The target is a DUF4926 domain-containing protein from an unclassified Okeania.

Target sequence: MPYITSIEQIGLEKGEQIGIVKSSKESIITVLETRFENVPTNIVDAVNQIDNIKSLKQLTKTAVLIDYLESFADLLPHK

Starting antibody Fv, with its heavy and light chains each numbered sequentially: VH: EVQLQQSGTVLARPGASVKMSCEASGYLSTDVEMHWVKQRPGQGLEWIGAIDPDTGDTSYIQKFKGKAKLTAVTSTTSVYMELSSLTNEDSAVYYCTLLIIKPGTTYWGQGTLVTVSA VL: EIVLTQSPVTLSVTPGDSVSLSCRASRDLKVRFHWFQQTSHESPRLLIKYVFFLDSGIPSRFSGSGSGTDFTLSINSVETEDFGMYFCQQDSELPWTFGGGTKLEIK

A model of the two together, with the target as the first chain:
Amino acid sequence: MPYITSIEQIGLEKGEQIGIVKSSKESIITVLETRFENVPTNIVDAVNQIDNIKSLKQLTKTAVLIDYLESFADLLPHK
Amino acid sequence: EVQLQQSGTVLARPGASVKMSCEASGYLSTDVEMHWVKQRPGQGLEWIGAIDPDTGDTSYIQKFKGKAKLTAVTSTTSVYMELSSLTNEDSAVYYCTLLIIKPGTTYWGQGTLVTVSA
Amino acid sequence: EIVLTQSPVTLSVTPGDSVSLSCRASRDLKVRFHWFQQTSHESPRLLIKYVFFLDSGIPSRFSGSGSGTDFTLSINSVETEDFGMYFCQQDSELPWTFGGGTKLEIK
């Protein structure tokens, strides 16, 4: 197997993106729980619905720096 | 829906005083502050001060101490700002802004134009 | 008090151009930094809250970036309704302070 085919390359890139999204969501939740102790399930659910990697990175930085959990919740998408 | 309604345009002479109002509605939080901001054409935005409408506690930037006086009506969401000893420098649009401390959201009134002319 | 320094003072552009506006703070604001738009005869309108996040109803051509003391507002493909004044604001501490503004005007 000398090189990755186009189909294999697409599969590896999708797997990496899924891993980044999952890891980002977990990191956000971990930071919020560490800082604020109890994170309501509606906030956890809203974070888990975000798939945009740029948004998740911005939310990760914000989860570390924001002063109130309510302020963080206000940044999450609504239905 | 949160709404802030400010009183109408004021035309005043130098040396007079003006009292303007801001009434906020459509929110449930009791942990709020009413902030006031001045805008002269070409001068940008300048914070004046704030009042806690429940306690009456106020804070002012030094420039506006003695110039601006913030008061609140007990049991209402109405806040007043009085400007005294008016000069041409006081001609501006004055905005009230409601801060709901958690989640830190602000809402702006439509502004009150004050024109000071001889 | 915290000083916010905006640049440039004026940007003259043609609709369709992409632009960036800068705001620099005299102290670390963490994420207590926001961008406002003011078109003629209206009160300031919140565009971007907490450095990065579009306020409700704000088009996706607007974006915010930066950290700590250096912040940028970007407009991808300026539209005619975007011309007006842009202000940065900090609410990390009282007094609130604002940048001097950047005027976005048609070339």

All structures and binding effects described here are predicted by computation, and none has been measured.

The first design combines heavy p.Thr105Leu with light p.Phe52Leu/p.Phe53Leu and is a far poorer predicted binder than the start. Originally, light Phe53 in CDR-L2 lies against target Gln58, Leu59, Thr62 and Leu75, light Phe52 rests on Gln58, and heavy Thr105 in CDR-H3 grazes target Asp74. The variant cannot be placed reliably on the target. Leucine may cover this helical surface less well than a flat ring, but the mutations cannot be judged separately.

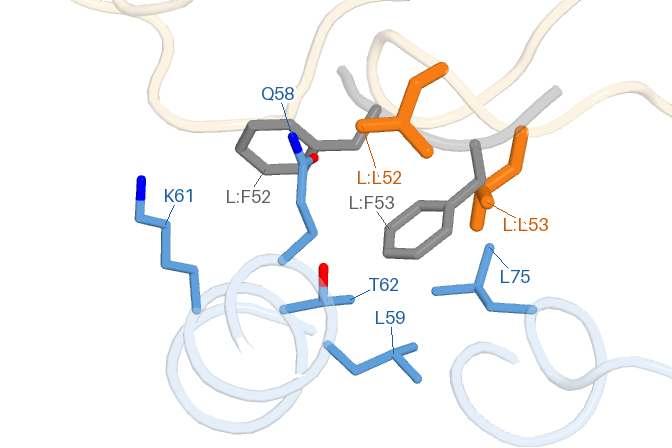
Light p.Phe52Leu/p.Phe53Leu beside target Gln58, Leu59, Lys61, Thr62 and Leu75, with old side chains gray, new ones orange and target residues blue. Each close-up shows one of several predicted models, with close polar atoms joined by dashes; the text follows the consensus of the predictions, so the two can differ.

Light p.Arg32Ile also gives a far poorer predicted binder than the start. The arginine, in CDR-L1, forms a salt bridge with Asp67 in a target loop. Isoleucine offers this carboxylate neither charge nor hydrogen bonds, and no dependable pose emerges, suggesting that the charge pair helps anchor the antibody.

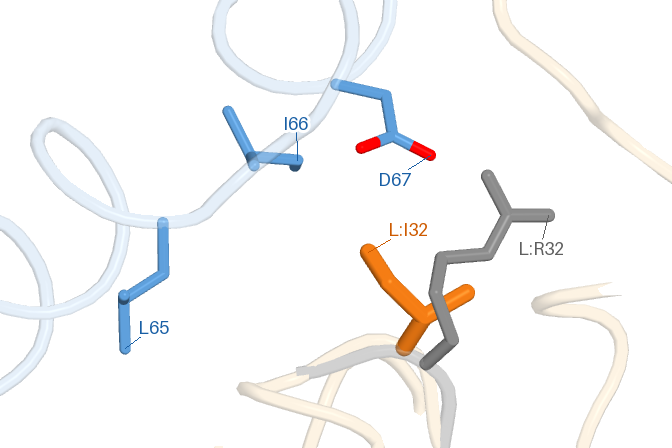
Light p.Arg32Ile with target Leu65, Ile66 and Asp67.

With heavy p.Thr105Ser and light p.Phe53Leu, the design is again a much poorer predicted binder. Its position on the target is uncertain even though light Phe52 is retained. Since heavy Thr105 makes only marginal contact, the loss of the broadly engaged light Phe53 ring is the likelier cause, although it is not isolated.

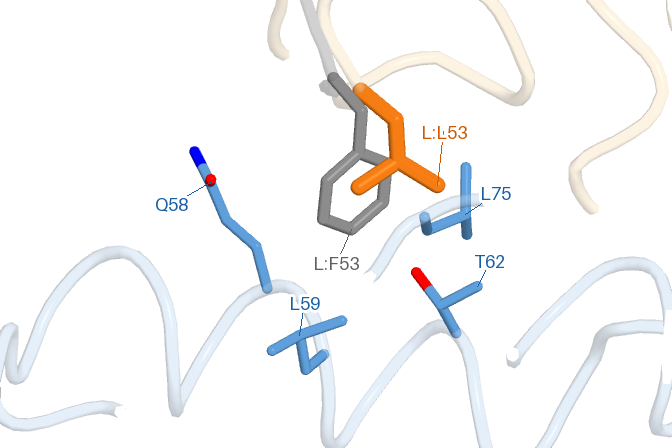
Light p.Phe53Leu, overlaid on the earlier design's pose, with target Gln58, Leu59, Thr62 and Leu75.

Light p.Phe52Ser yields a poorer predicted binder than the start. Serine hydrogen-bonds to target Gln58, where the ring previously rested, but light Val31 loses contact with target Ile66 and light Phe53 with target Thr62. The new bond apparently does not make up for a bulky side chain that may also help seat its neighbours.

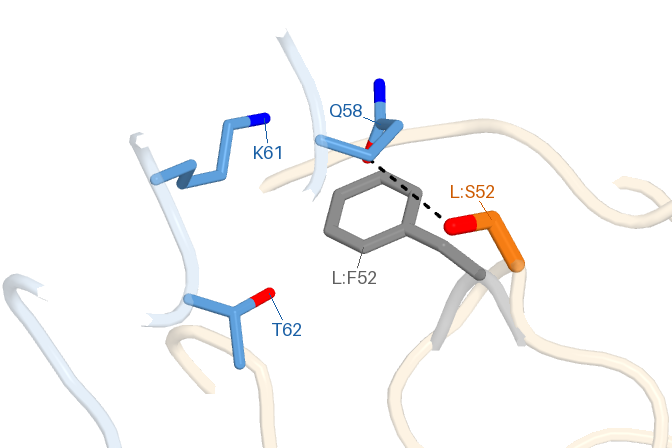
Light p.Phe52Ser with target Gln58, Lys61 and Thr62.

Heavy p.Gly104His/p.Thr105Arg together with light p.Phe52His likewise makes a poorer predicted binder. Light His52 keeps the contact with target Gln58 and adds a hydrogen bond. Where the old heavy residues only brushed the target, His104 makes a backbone hydrogen bond to Ser71 and Arg105 a salt bridge with Asp74. However, that arginine approaches the like-charged target Lys79, heavy Pro103 loses its backbone bond to Ser71, and light Val31 leaves target Ile66. The added polar contacts seem not to offset these costs.

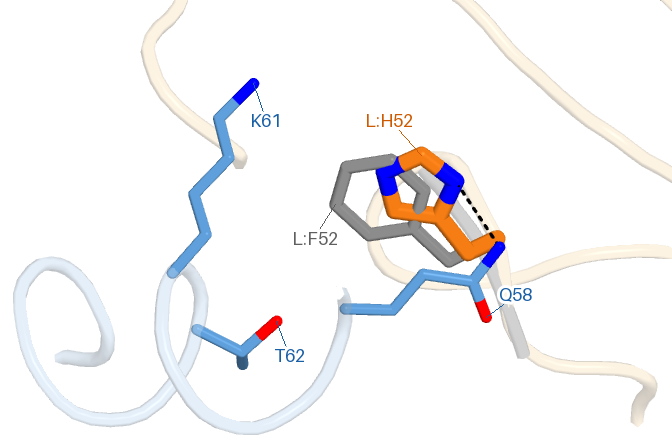
Light p.Phe52His with target Gln58, Lys61 and Thr62.

The design carrying heavy p.Leu28Thr/p.Lys102Pro and light p.Arg32Lys is a poorer predicted binder than the start, and its pose is unresolved. Heavy Leu28 in CDR-H1 has no stable contact to lose, whereas heavy Lys102 normally lies along target Tyr68 and Glu70. Proline removes that long side chain and constrains the CDR-H3 backbone. This may matter more than the charge-preserving light mutation opposite target Asp67, but the effects are entangled.

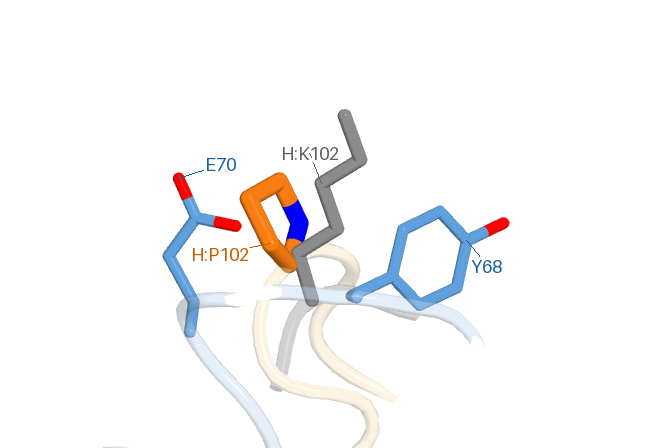
Heavy p.Lys102Pro with target Tyr68 and Glu70.

A far poorer predicted binder results from light p.Val31Met/p.Lys49Ile/p.Phe53Ile. These mutations alter the contact of Val31 with target Leu65 and Ile66, remove the salt bridge from framework Lys49 to target Asp74, and replace the Phe53 ring, which shares target Leu75 with that lysine. No reliable complex is obtained. Hydrophobicity alone appears insufficient, though no single mutation can be blamed.

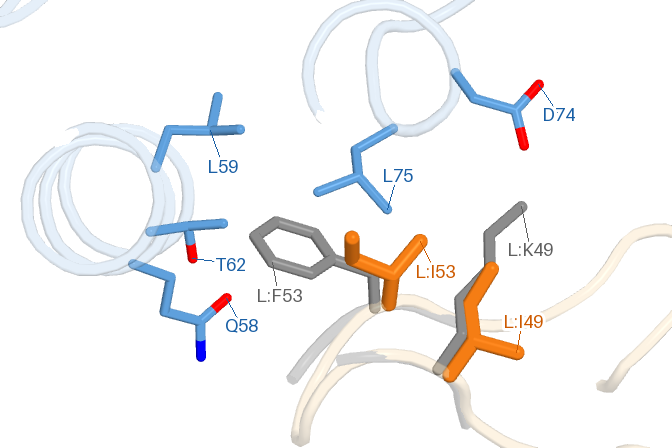
Light p.Lys49Ile/p.Phe53Ile, overlaid on the earlier design's pose, with target Gln58, Leu59, Thr62, Asp74 and Leu75.

Pairing heavy p.Lys102Arg with light p.Phe52Ser produces a poorer predicted binder than the start. The arginine stays against target Tyr68 and turns the contact with Glu70 into a salt bridge. The serine now scarcely reaches target Gln58, and light Val31 again loses target Ile66. Whatever the new bridge contributes, it does not rescue the serine mutation.

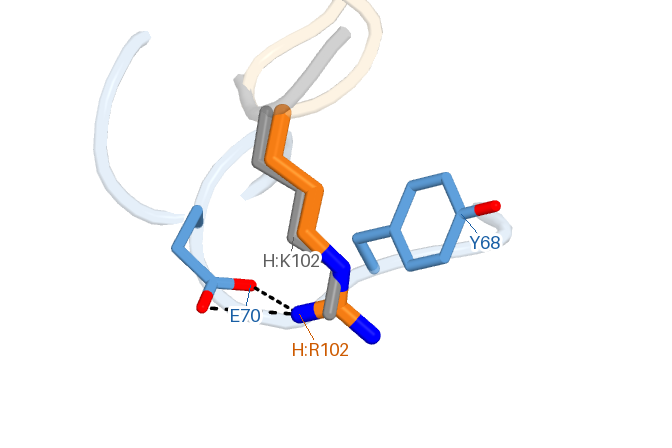
Heavy p.Lys102Arg with target Tyr68 and Glu70.

On its own, light p.Phe52Leu is a poorer predicted binder, with no trustworthy pose. Leucine remains hydrophobic but lacks the flat face that phenylalanine presents to target Gln58. Taken with the serine result, this suggests that the large nonpolar ring matters. The starting sequence is still the best design so far.

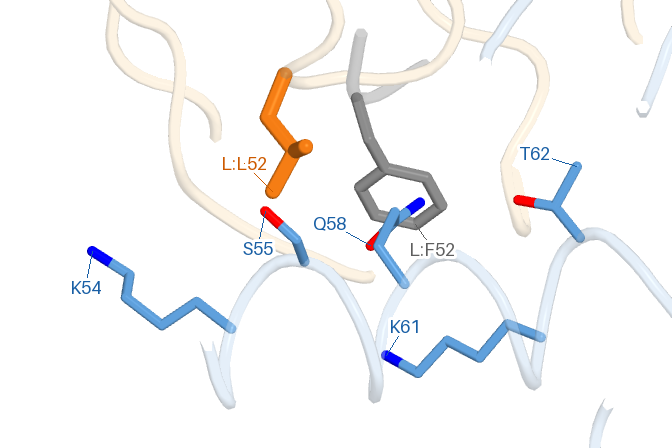
Light p.Phe52Leu with target Lys54, Ser55, Gln58, Lys61 and Thr62.

Heavy p.Thr105Arg with light p.Arg32Lys gives a better predicted binder, and both mutations are carried forward. Light Lys32 preserves the salt bridge to target Asp67, while heavy Arg105, like the threonine, only skims target Asp74. Light Val31 loses its contact with target Ile66. These contacts do not explain the gain, and neither mutation can be credited alone. Both also appeared in poorer designs, so their companions there probably mattered.

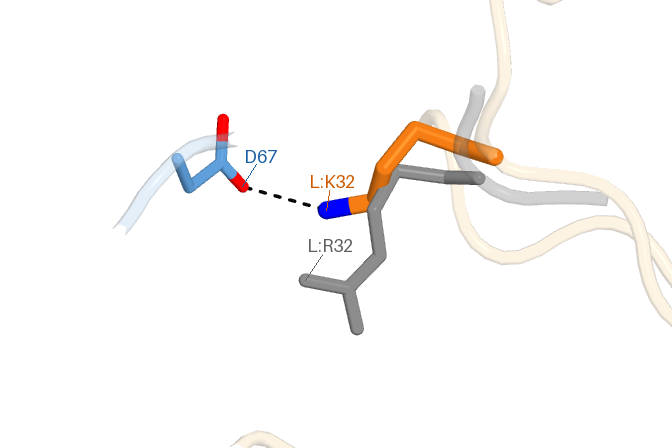
Light p.Arg32Lys with target Asp67.

Adding heavy p.Ile101Val and light p.Lys49Ile leaves a predicted binder comparable to the best design so far, and neither is kept. Heavy Val101 meets target Tyr68 as the isoleucine did. Light Ile49 gives up the salt bridge to target Asp74 and most of the contact with Leu75, while light Tyr50 gains a contact with target Ser71. The bridge therefore seems dispensable in this setting.

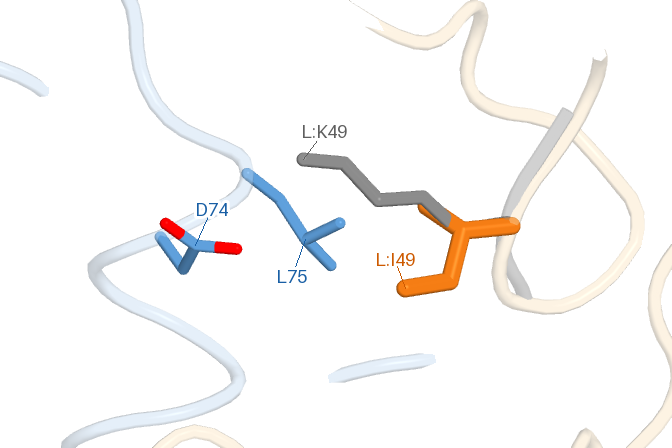
Light p.Lys49Ile with target Asp74 and Leu75.

Light p.Val31Ile makes a better predicted binder and becomes the best design so far. In the parent design, valine contacts only target Leu65. Isoleucine keeps that contact, regains Ile66 and reaches Thr62. Its extra carbon, added without changing the branching near the backbone, probably fills this largely nonpolar patch more completely. Here the gain belongs to a single mutation.

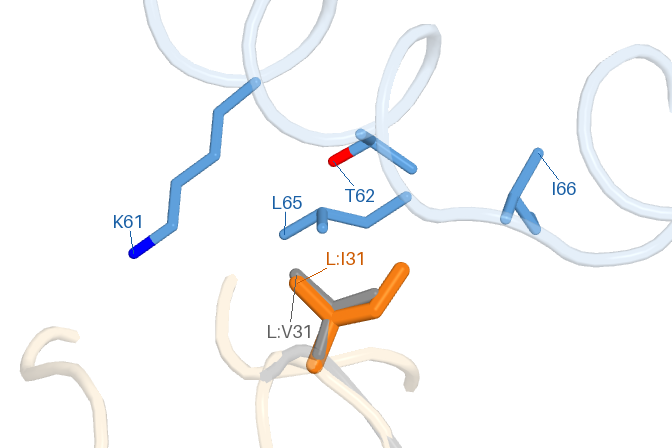
Light p.Val31Ile with target Lys61, Thr62, Leu65 and Ile66.

Against this new baseline, heavy p.Lys102Glu with light p.Phe52Leu/p.Phe53Tyr is a far poorer predicted binder. Heavy Glu102 retains target Tyr68 but loses Glu70, plausibly through charge repulsion. Light Leu52 holds target Gln58 but not Lys61, which the phenylalanine also reaches in this background. Light Tyr53 keeps target Leu59 and Leu75 and hydrogen-bonds to Thr62, but loses Gln58. The bridge from light Lys49 to target Asp74 also disappears. With so much changing, the tyrosine's own effect is unknown.

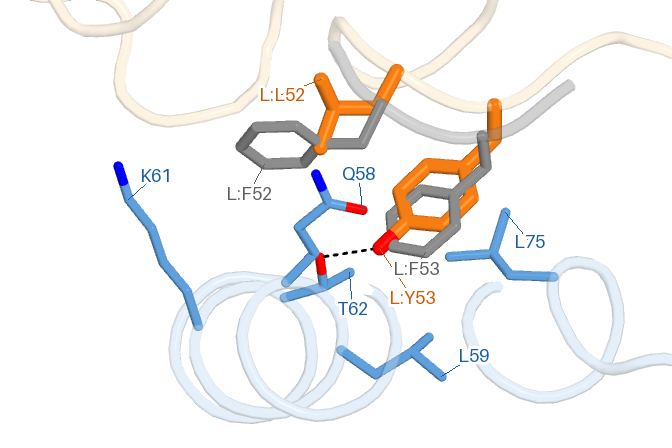
Light p.Phe52Leu/p.Phe53Tyr with target Gln58, Leu59, Lys61, Thr62 and Leu75.

Heavy p.Arg105Ser with light p.Ile31Leu/p.Phe52Val is also a much poorer predicted binder. In the best design so far, heavy Arg105 now forms a salt bridge with target Asp74, which serine hardly reaches. Light Leu31 keeps target Thr62 and Leu65 but trades Ile66 for Lys61, and light Val52 contacts Gln58 without reaching Lys61. Lost charge, altered branching and a missing ring may all contribute.

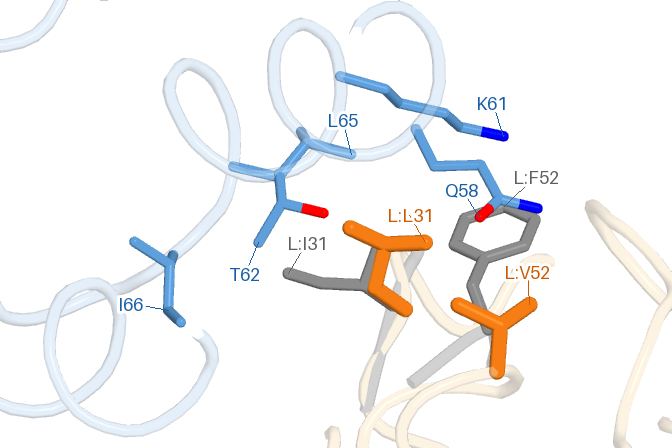
Light p.Ile31Leu/p.Phe52Val with target Gln58, Lys61, Thr62, Leu65 and Ile66.

Light p.Phe53His is an essentially equivalent predicted binder and is not adopted. Histidine preserves the contacts with target Gln58, Leu59, Thr62 and Leu75 and adds a hydrogen bond to Thr62. A flat ring seems to suit the site even when polar, with the bond perhaps compensating for reduced hydrophobicity.

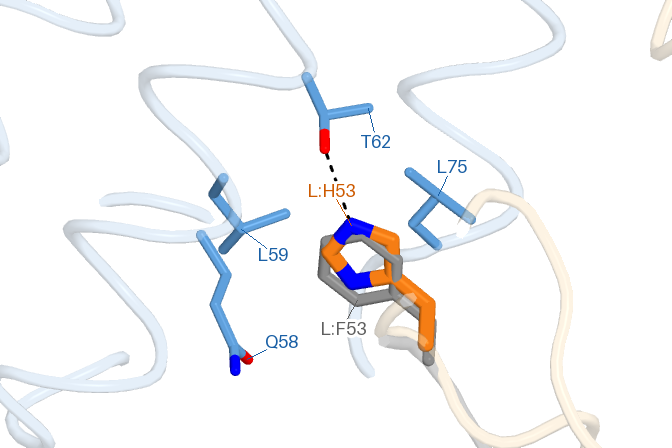
Light p.Phe53His with target Gln58, Leu59, Thr62 and Leu75.

With heavy p.Pro53Leu/p.Asp57Lys/p.Pro103Arg, the design is a better predicted binder, and all three mutations are retained. Heavy positions 53 and 57, in CDR-H2, make no lasting contact before or after. Heavy Pro103 lay against target Glu70 and Asp74 with a backbone hydrogen bond to Ser71, whereas arginine concentrates on Asp74, lying against it and forming a salt bridge. Heavy Lys102 gains backbone hydrogen bonds with Ser71, and light Lys49 loses its bridge to Asp74. Removing the proline may let CDR-H3 settle against this acidic helix, although indirect contributions from the CDR-H2 mutations cannot be excluded.

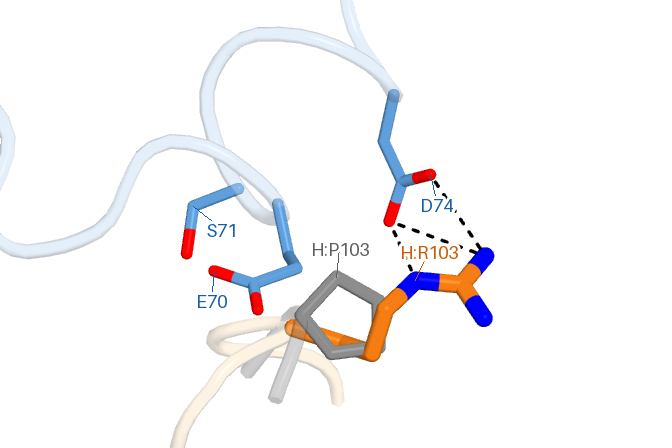
Heavy p.Pro103Arg with target Glu70, Ser71 and Asp74.

This design is the best overall and a far better predicted binder than the start, with a confidently modelled interface. It carries heavy p.Pro53Leu/p.Asp57Lys/p.Pro103Arg/p.Thr105Arg and light p.Val31Ile/p.Arg32Lys.

Final sequence: VH: EVQLQQSGTVLARPGASVKMSCEASGYLSTDVEMHWVKQRPGQGLEWIGAIDLDTGKTSYIQKFKGKAKLTAVTSTTSVYMELSSLTNEDSAVYYCTLLIIKRGRTYWGQGTLVTVSA VL: EIVLTQSPVTLSVTPGDSVSLSCRASRDLKIKFHWFQQTSHESPRLLIKYVFFLDSGIPSRFSGSGSGTDFTLSINSVETEDFGMYFCQQDSELPWTFGGGTKLEIK

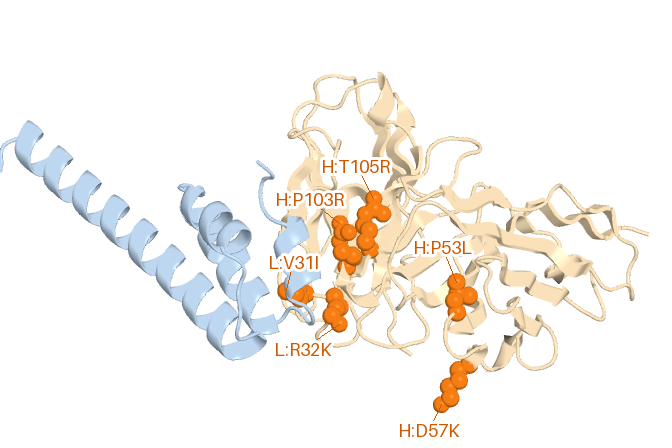
The final complex, with the target pale blue, the binder pale orange and side chains that differ from the start as orange spheres.

The predictions favor a binder that covers the target's nonpolar surface closely and meets its acidic residues with positive charge. On the light chain, this means isoleucine at 31 against target Thr62, Leu65 and Ile66, phenylalanine at 52 against Gln58, and phenylalanine or histidine at 53 across Gln58, Leu59, Thr62 and Leu75. Light Lys30 and Tyr50, never varied, add cover over target Leu65, Ile66 and Leu75. Light 32 needs lysine or arginine for target Asp67, whereas the charge at light 49 appears optional.

On the heavy chain, the favored CDR-H3 has isoleucine or valine at 101 against target Tyr68, a long basic side chain at 102 along Tyr68 and Glu70, backbone hydrogen bonds to Ser71, and arginine at 103 for Asp74. Heavy Arg105 is retained, although its contact with Asp74 is inconsistent. The predictions argue against a neutral hydrophobe at light 32, replacing light Phe52, and giving up close side-chain contact for an extra hydrogen bond. On evidence from combined mutations only, they also disfavor aliphatic residues at light 53 and proline or glutamate at heavy 102.